The starting design is a 79-residue minibinder that lays its first two helices against an archaeal Fe-S oxidoreductase. All structures and outcomes here are computed, with no experiment behind them.

The target sequence is: MNQITYDLLTKICDKCGGRCCYYAKPPLTEERISILLKNGATFDDILFHSYRKLDCKSTGFCIGYDNGRCRFQAVKPETCVAGPFTFDIQNGMLEIYLKHERLCDLVTFLKENPDVYREQYELALQNIKHLVRSLPKEELTELLKVEEDSTDKVSEVPLQEVFSPDCGN

The starting binder is: DLAFLSANFRGFFAWVEAQDRSGALDIETLEIYIRYVRRKLRKLRNYPPDDEQVQEARAILEALLARLEARLEARRRAN

Predicted structure:
């Protein structure tokens, strides 16, 4: 994704005030935990039960949320980079979903701008694949139990292709 | 939240073990982890001492602390 497009999407999220961070506990790979710890996170920011994830404040916002901005903007977890796309795994398929327009202002913009939609979708798919490859199977299983309301399926990829031996080469 | 207290520290212990196996725990990192574990043990004193989650969490953290202190000692002797 080019810098001009990234900046535009970031401005939309800045105007939104980061509503997607409400009750968000993004899952963390071991690599992402190490990166976050080098970028201002502490162990108090992280939950290690079920699947590893960022915690929330008592307000319900993600621990990374600070006055409409993310403390970890430069090193966002994979699911945060993928937004407004989410995923599920069903019947051997990696399924990609898009949040409803009510939940995320980016969705309206992406639907009106097909070339930006394609760029954000490809970025989302890369990050989702990386997350799915990188999580221990037991943590991925626990993560998949979390349901995401108000989404529509937009694509699917055979799970075999996600875990292909030539992935990451 | 007491409901997941022991599970959280069991997961943390496992994460620390993975870092140790990968060679990521140098002296400075070990000191940081030790300070964190000691702080959590101190904070556990604010919880009901008879609670099963609290007792298990304490045992996990005490075992982790002993392991980290031994690792730090070994690395300091190697220098």

On the binder's first helix, Trp15 rests against the target's Glu30, Ile33, Leu37, Phe43 and Phe48. Binder Phe12 touches both of those phenylalanines, and Asn8 hydrogen-bonds to the backbone of target Phe48. From the second helix, Tyr33 and Tyr36 lean on target Phe43, while Arg39 and Lys40 form salt bridges with target Asp44. In the binder's opening loop, Phe4 lies against target His49.

Each candidate is made from the incumbent, the best design so far, and compared with it. Edits always refer to the binder.

Assuming the binder acquires Phe4Tyr and Ala18Arg, the complex is predicted to be more stable. Tyr4 lies against target His49 as the phenylalanine did. Ala18 only grazed target Glu30, whereas the long, positive arginine packs against it and forms a salt bridge, despite the like charge of target Arg52 nearby. Binder Gln19 also gains a hydrogen bond to Glu30. The charge pair is a plausible cause, though the edits are not separated. Both enter the incumbent.

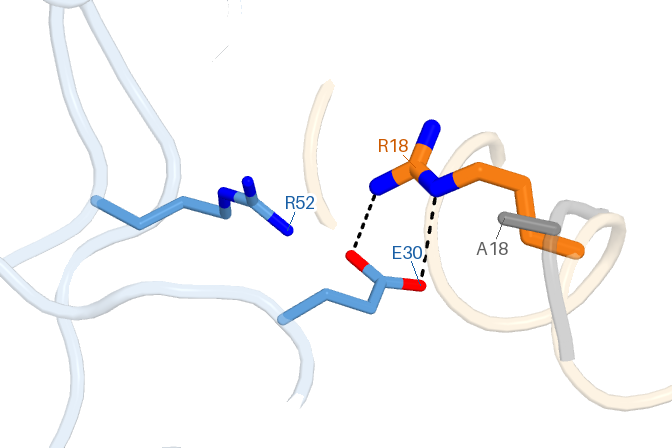
Ala18Arg beside target Glu30 and Arg52, with the old side chain in gray, the new one in orange and target residues in blue. Only one of the repeated predictions is pictured each time, with dashes for its possible hydrogen bonds; a bond that most other predictions lack is treated as absent in the text.

The edit Tyr47Glu improves predicted affinity for the target and is carried forward. Neither side chain at this binder loop position makes steady contact with the target. Binder Asn8 now touches target His49, but the contacts offer no clear explanation for a gain from so distant an edit.

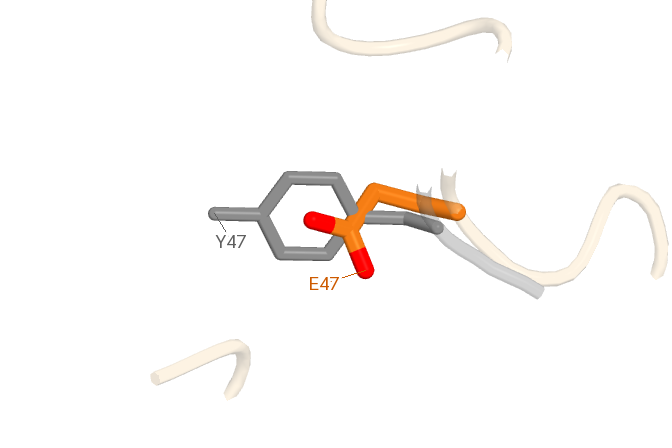
Tyr47Glu, with no target residue near enough to draw.

Given Tyr33Gln and Ala74Glu, predicted binding drops sharply, and the incumbent stands. Glutamine still touches target Phe43, but it offers a polar amide where tyrosine offered a broad aromatic face. Position 74, on the binder's third helix, has no steady target contact before or after. The lost ring is thus the likelier cause, although Ala74Glu cannot be cleared.

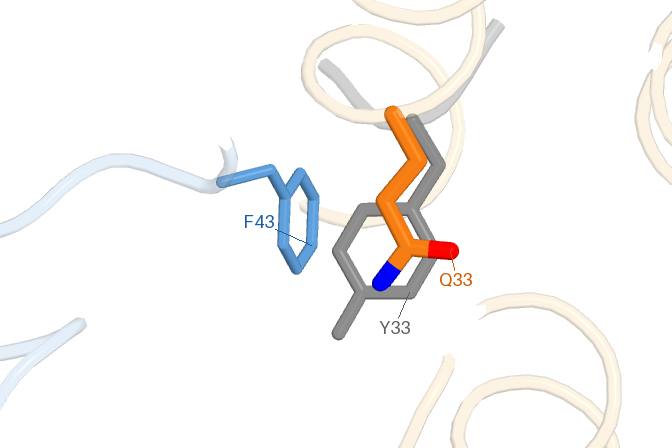
Tyr33Gln next to target Phe43.

If the binder takes on Ile32Thr together with Tyr33Gln and Ala74Glu, the modelled complex is far less stable. Positions 32 and 74 stay out of the interface, and Gln33 trades packing on target Phe43 for a hydrogen bond to its backbone. Binder Trp15 loses Phe43, and Arg39 loses its salt bridge to target Asp44. New contacts from binder Asn8, Phe9 and Trp15 to target Leu47, Phe43 and Ser34, respectively, apparently cannot compensate. The candidate is dropped.

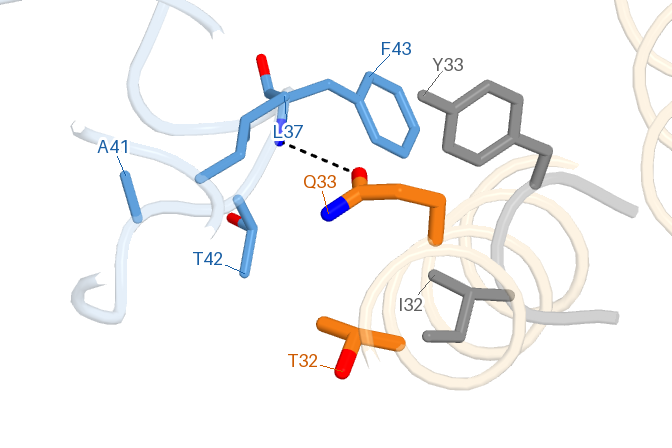
Tyr33Gln and Ile32Thr, with target Leu37, Ala41, Thr42 and Phe43.

The edit Tyr4Leu greatly weakens predicted affinity, so the tyrosine stays. Leucine still reaches target His49, but a branched aliphatic group probably fits a histidine less well than a flat ring does. Elsewhere, binder Asn8 loses His49 and Gln19 loses its hydrogen bond to target Glu30, although Trp15 gains one to that glutamate.

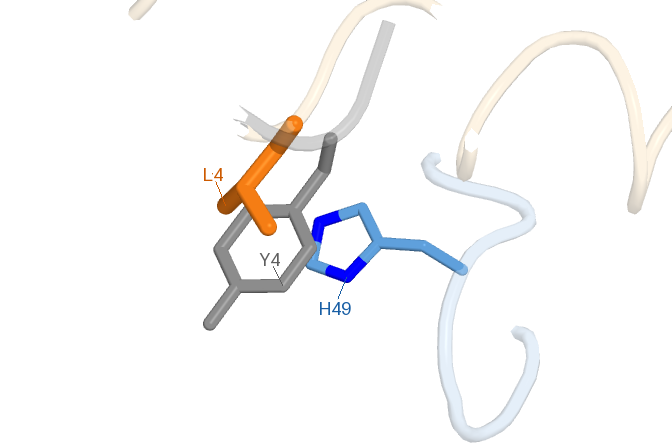
Tyr4Leu against target His49.

With Asn8Phe, Tyr33Phe and Arg39Asn, computed binding falls steeply, and the candidate is set aside. No reliable pose emerges, so only the old contacts can guide us. The edits remove the amide that bonded to the backbone of target Phe48, the hydroxyl of a ring touching target Phe43, and a charge paired with target Asp44. We cannot tell which loss matters most.

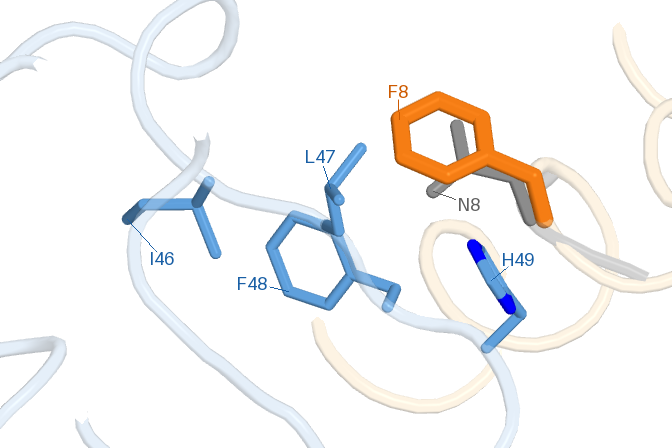
Asn8Phe, with the variant laid onto the earlier design's pose, near target Ile46, Leu47, Phe48 and His49.

Should the binder acquire Ile32Thr alone, the complex is expected to be about as stable as before, and the incumbent remains. Neither residue at this second-helix position engages the target steadily. This suggests that the threonine contributed little to the earlier loss in which it accompanied Tyr33Gln and Ala74Glu.

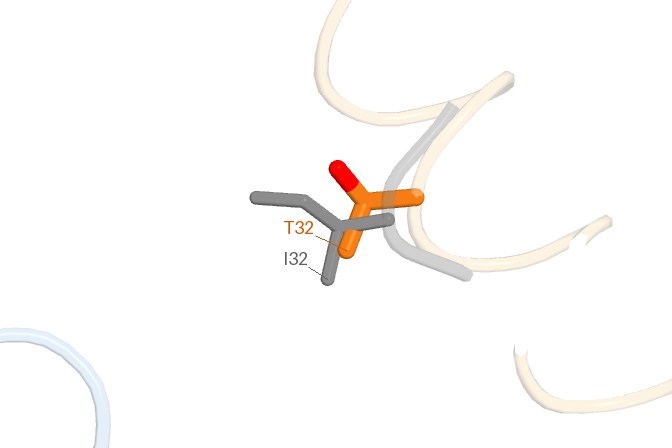
Ile32Thr, with no target residue within drawing range.

The edit Arg18Lys weakens predicted affinity and is not kept. The charge is unchanged, yet lysine only brushes target Glu30, where arginine packed and formed a salt bridge. Binder Gln19 also loses its bond to Glu30, and Asn8 its contact with target His49. Arginine's broad guanidinium group may hold a carboxylate more dependably than lysine's single amine.

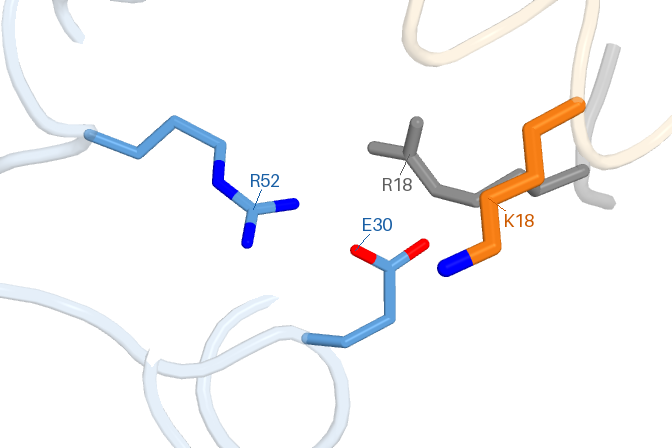
Arg18Lys near target Glu30 and Arg52.

Predicted binding, given Arg42Ala and Arg71Lys, rises, and both edits join the incumbent. These positions, on the binder's second and third helices, have no steady target contact in either form. The only change at the interface is that binder Asn8 stops touching target His49, so the contacts leave the gain unexplained.

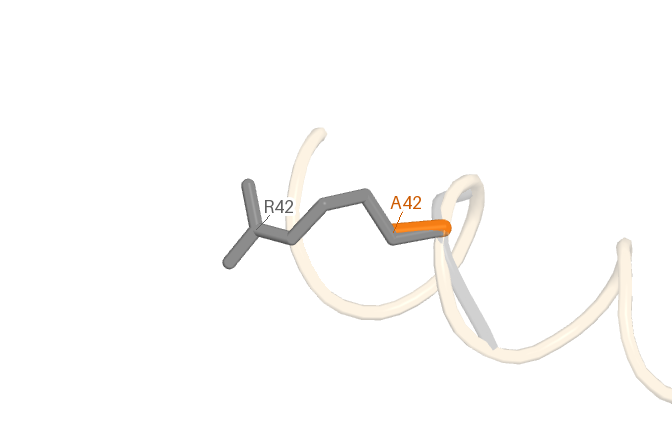
Arg42Ala, with no target residue close enough to show.

Assuming the binder acquires Phe12Met, Ser22Ala and Glu52Pro, the modelled complex is more stable. Methionine keeps the packing against target Phe43 and Phe48, while the other two positions remain clear of the target. Binder Trp15 adds a hydrogen bond to the backbone of target Glu30 and a contact with target Ser34, and binder Val16 now reaches Phe43. A flexible methionine may let the first helix settle more snugly, but no edit is tested alone. All three are carried forward.

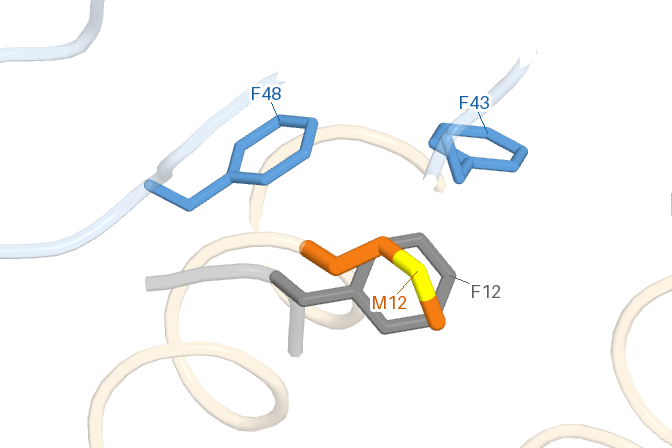
Phe12Met against target Phe43 and Phe48.

Together, Arg18Asn and Tyr33Trp markedly weaken predicted affinity, and neither is retained. Asparagine hydrogen-bonds to target Glu30 but gives up the salt bridge and packing. Tryptophan keeps target Phe43 and adds target Leu37, yet binder Trp15 loses its bond to the Glu30 backbone and Val16 loses Phe43. The missing charge, the bulkier ring or both could be responsible.

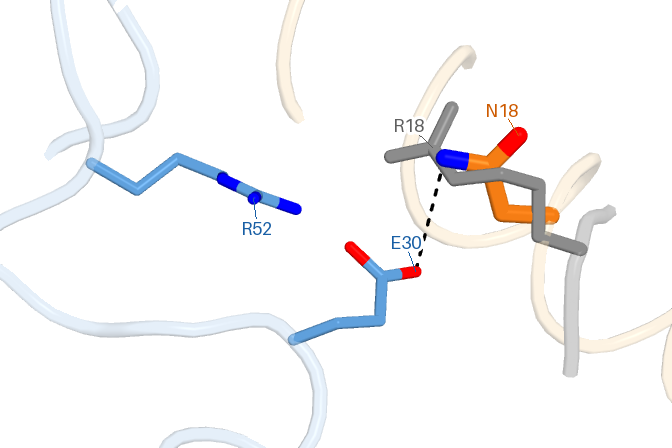
Arg18Asn with target Glu30 and Arg52.

Given Gly11Ile and Lys40Trp, computed binding drops a long way, with no trustworthy pose, and the incumbent holds. Binder Gly11 just skimmed target Phe48, so a branched side chain may not fit there. Tryptophan, meanwhile, cannot replace the salt bridge from Lys40 to target Asp44. Either edit could account for the result.

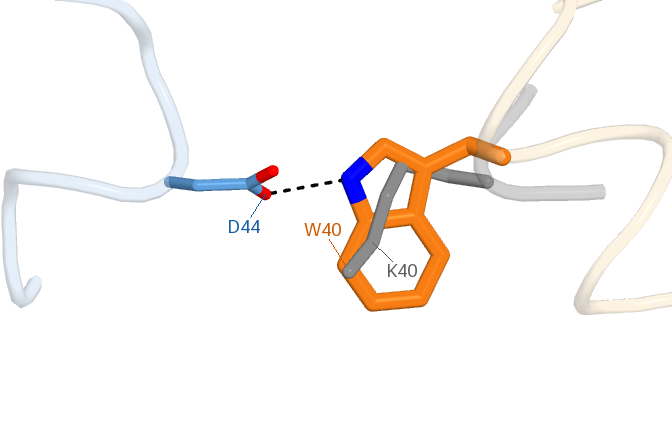
Lys40Trp near target Asp44.

If the binder gains Gln19His and Tyr36Arg, the complex is predicted to be much less stable. Histidine touches target Glu30 without glutamine's hydrogen bond. In the incumbent, Tyr36 packs against target Phe43 and Asp44 and hydrogen-bonds to the latter. Arginine might seem a natural partner for that aspartate, but it instead bonds to the backbone of target Leu37 and Ala41 and lies along Thr42 and Phe43. Binder Lys40 and Lys43 add contacts with Asp44, while Val16 loses Phe43 and Arg18 no longer packs on Glu30. Both edits are discarded.

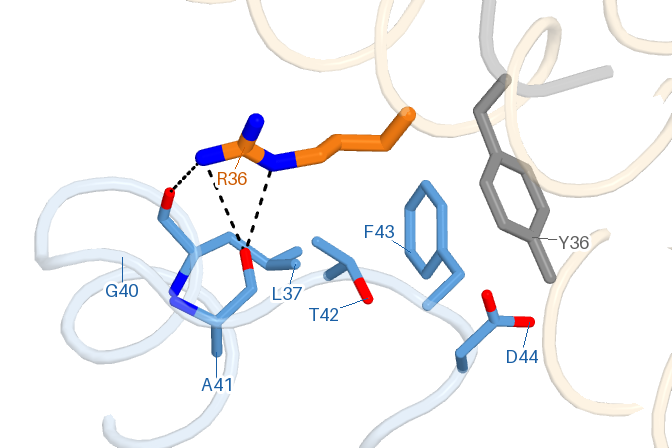
Tyr36Arg among target Leu37, Gly40, Ala41, Thr42, Phe43 and Asp44.

The pairing of Arg18Lys with Tyr36Arg strongly weakens predicted affinity and is not adopted. Lysine does keep the packing and salt bridge with target Glu30 this time. Arg36 lies on target Thr42 and Phe43 and again misses Asp44, which binder Lys43 picks up. Binder Trp15 stops packing on Glu30, and Val16 loses Phe43. Since Arg18Lys alone cost less in an earlier incumbent, replacing Tyr36 probably adds to the damage.

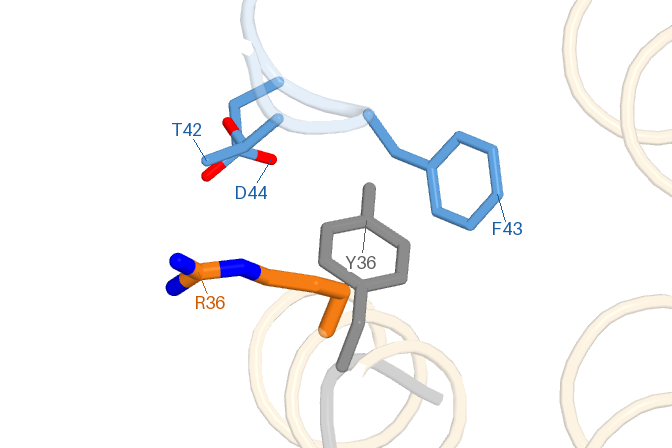
Tyr36Arg beside target Thr42, Phe43 and Asp44.

With Tyr4Phe and Arg18Glu, predicted binding drops, leaving the incumbent in place. Phenylalanine keeps the contact with target His49. Glu18 forms a salt bridge with target Arg52 but now presses against the like charge of target Glu30. Binder Val16 loses target Phe43, and Arg39 loses target Asp44. The result suggests that Glu30 is the better partner for position 18, though the missing hydroxyl at position 4 may also count.

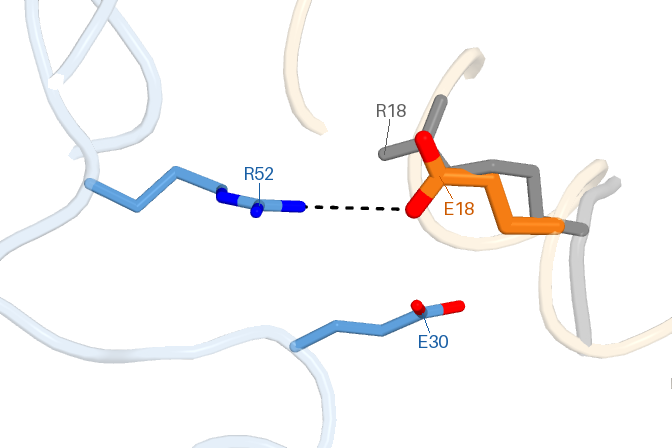
Arg18Glu with target Glu30 and Arg52.

Assuming the binder acquires Tyr36Leu, the complex is expected to be far less stable, and the edit is not kept. Leucine touches target Thr42 and Phe43 but loses the tyrosine's packing and hydrogen bond with target Asp44. Binder Val37 gains Phe43 as Val16 loses it, and binder Lys43 pairs with Asp44. This single edit isolates Tyr36, whose value appears to lie in serving both neighbors, with a ring for Phe43 and a hydroxyl for Asp44.

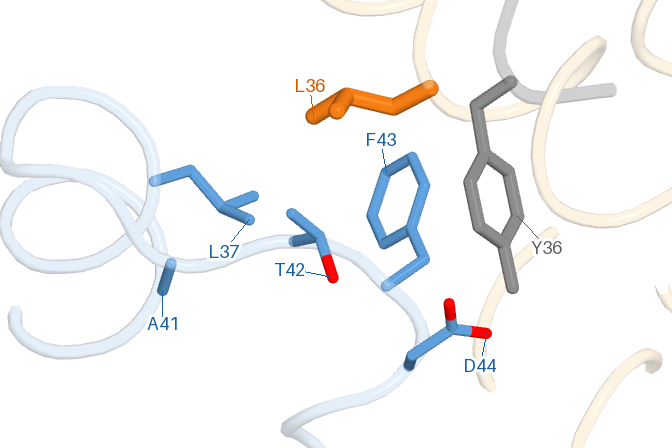
Tyr36Leu with target Leu37, Ala41, Thr42, Phe43 and Asp44.

The best design overall carries Phe4Tyr, Phe12Met, Ala18Arg, Ser22Ala, Arg42Ala, Tyr47Glu, Glu52Pro and Arg71Lys. It is predicted to bind far better than the start, and its interface is modelled with confidence.

Its sequence is: DLAYLSANFRGMFAWVERQDRAGALDIETLEIYIRYVRRKLAKLRNEPPDDPQVQEARAILEALLARLEAKLEARRRAN

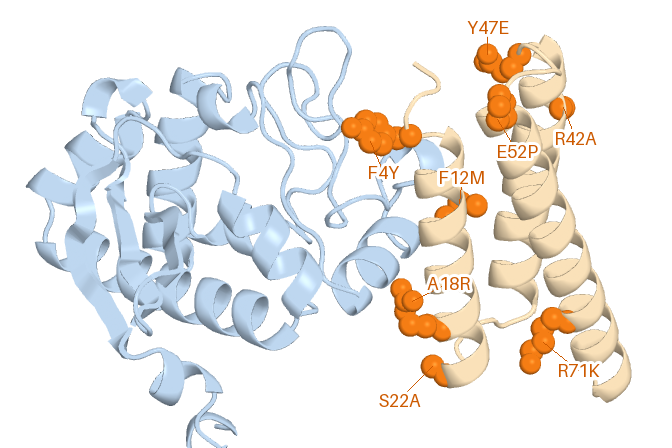
The whole final complex, with the target pale blue, the binder pale orange and side chains that differ from the start as orange spheres.

For this target, the predictions favor a hydrophobic center around its Phe43 and Phe48, covered by binder Trp15, Met12, Val16, Tyr33 and Tyr36. Trp15 has the widest reach, though no candidate replaces it. The clearest preferences, from single edits, are tyrosine over leucine at binder positions 4 and 36 and arginine over lysine at 18. Around the center, the favored design meets target Glu30 with Arg18 and Gln19, target Asp44 with Tyr36, Arg39 and Lys40, target His49 with Tyr4, and the backbone of target Phe48 with Asn8.

The predictions argue against giving up the rings at binder positions 4 and 36. More tentatively, because those edits came in groups, they also disfavor replacing Tyr33, putting bulk at 8 or 11, and removing the positive charges at 18, 39 or 40.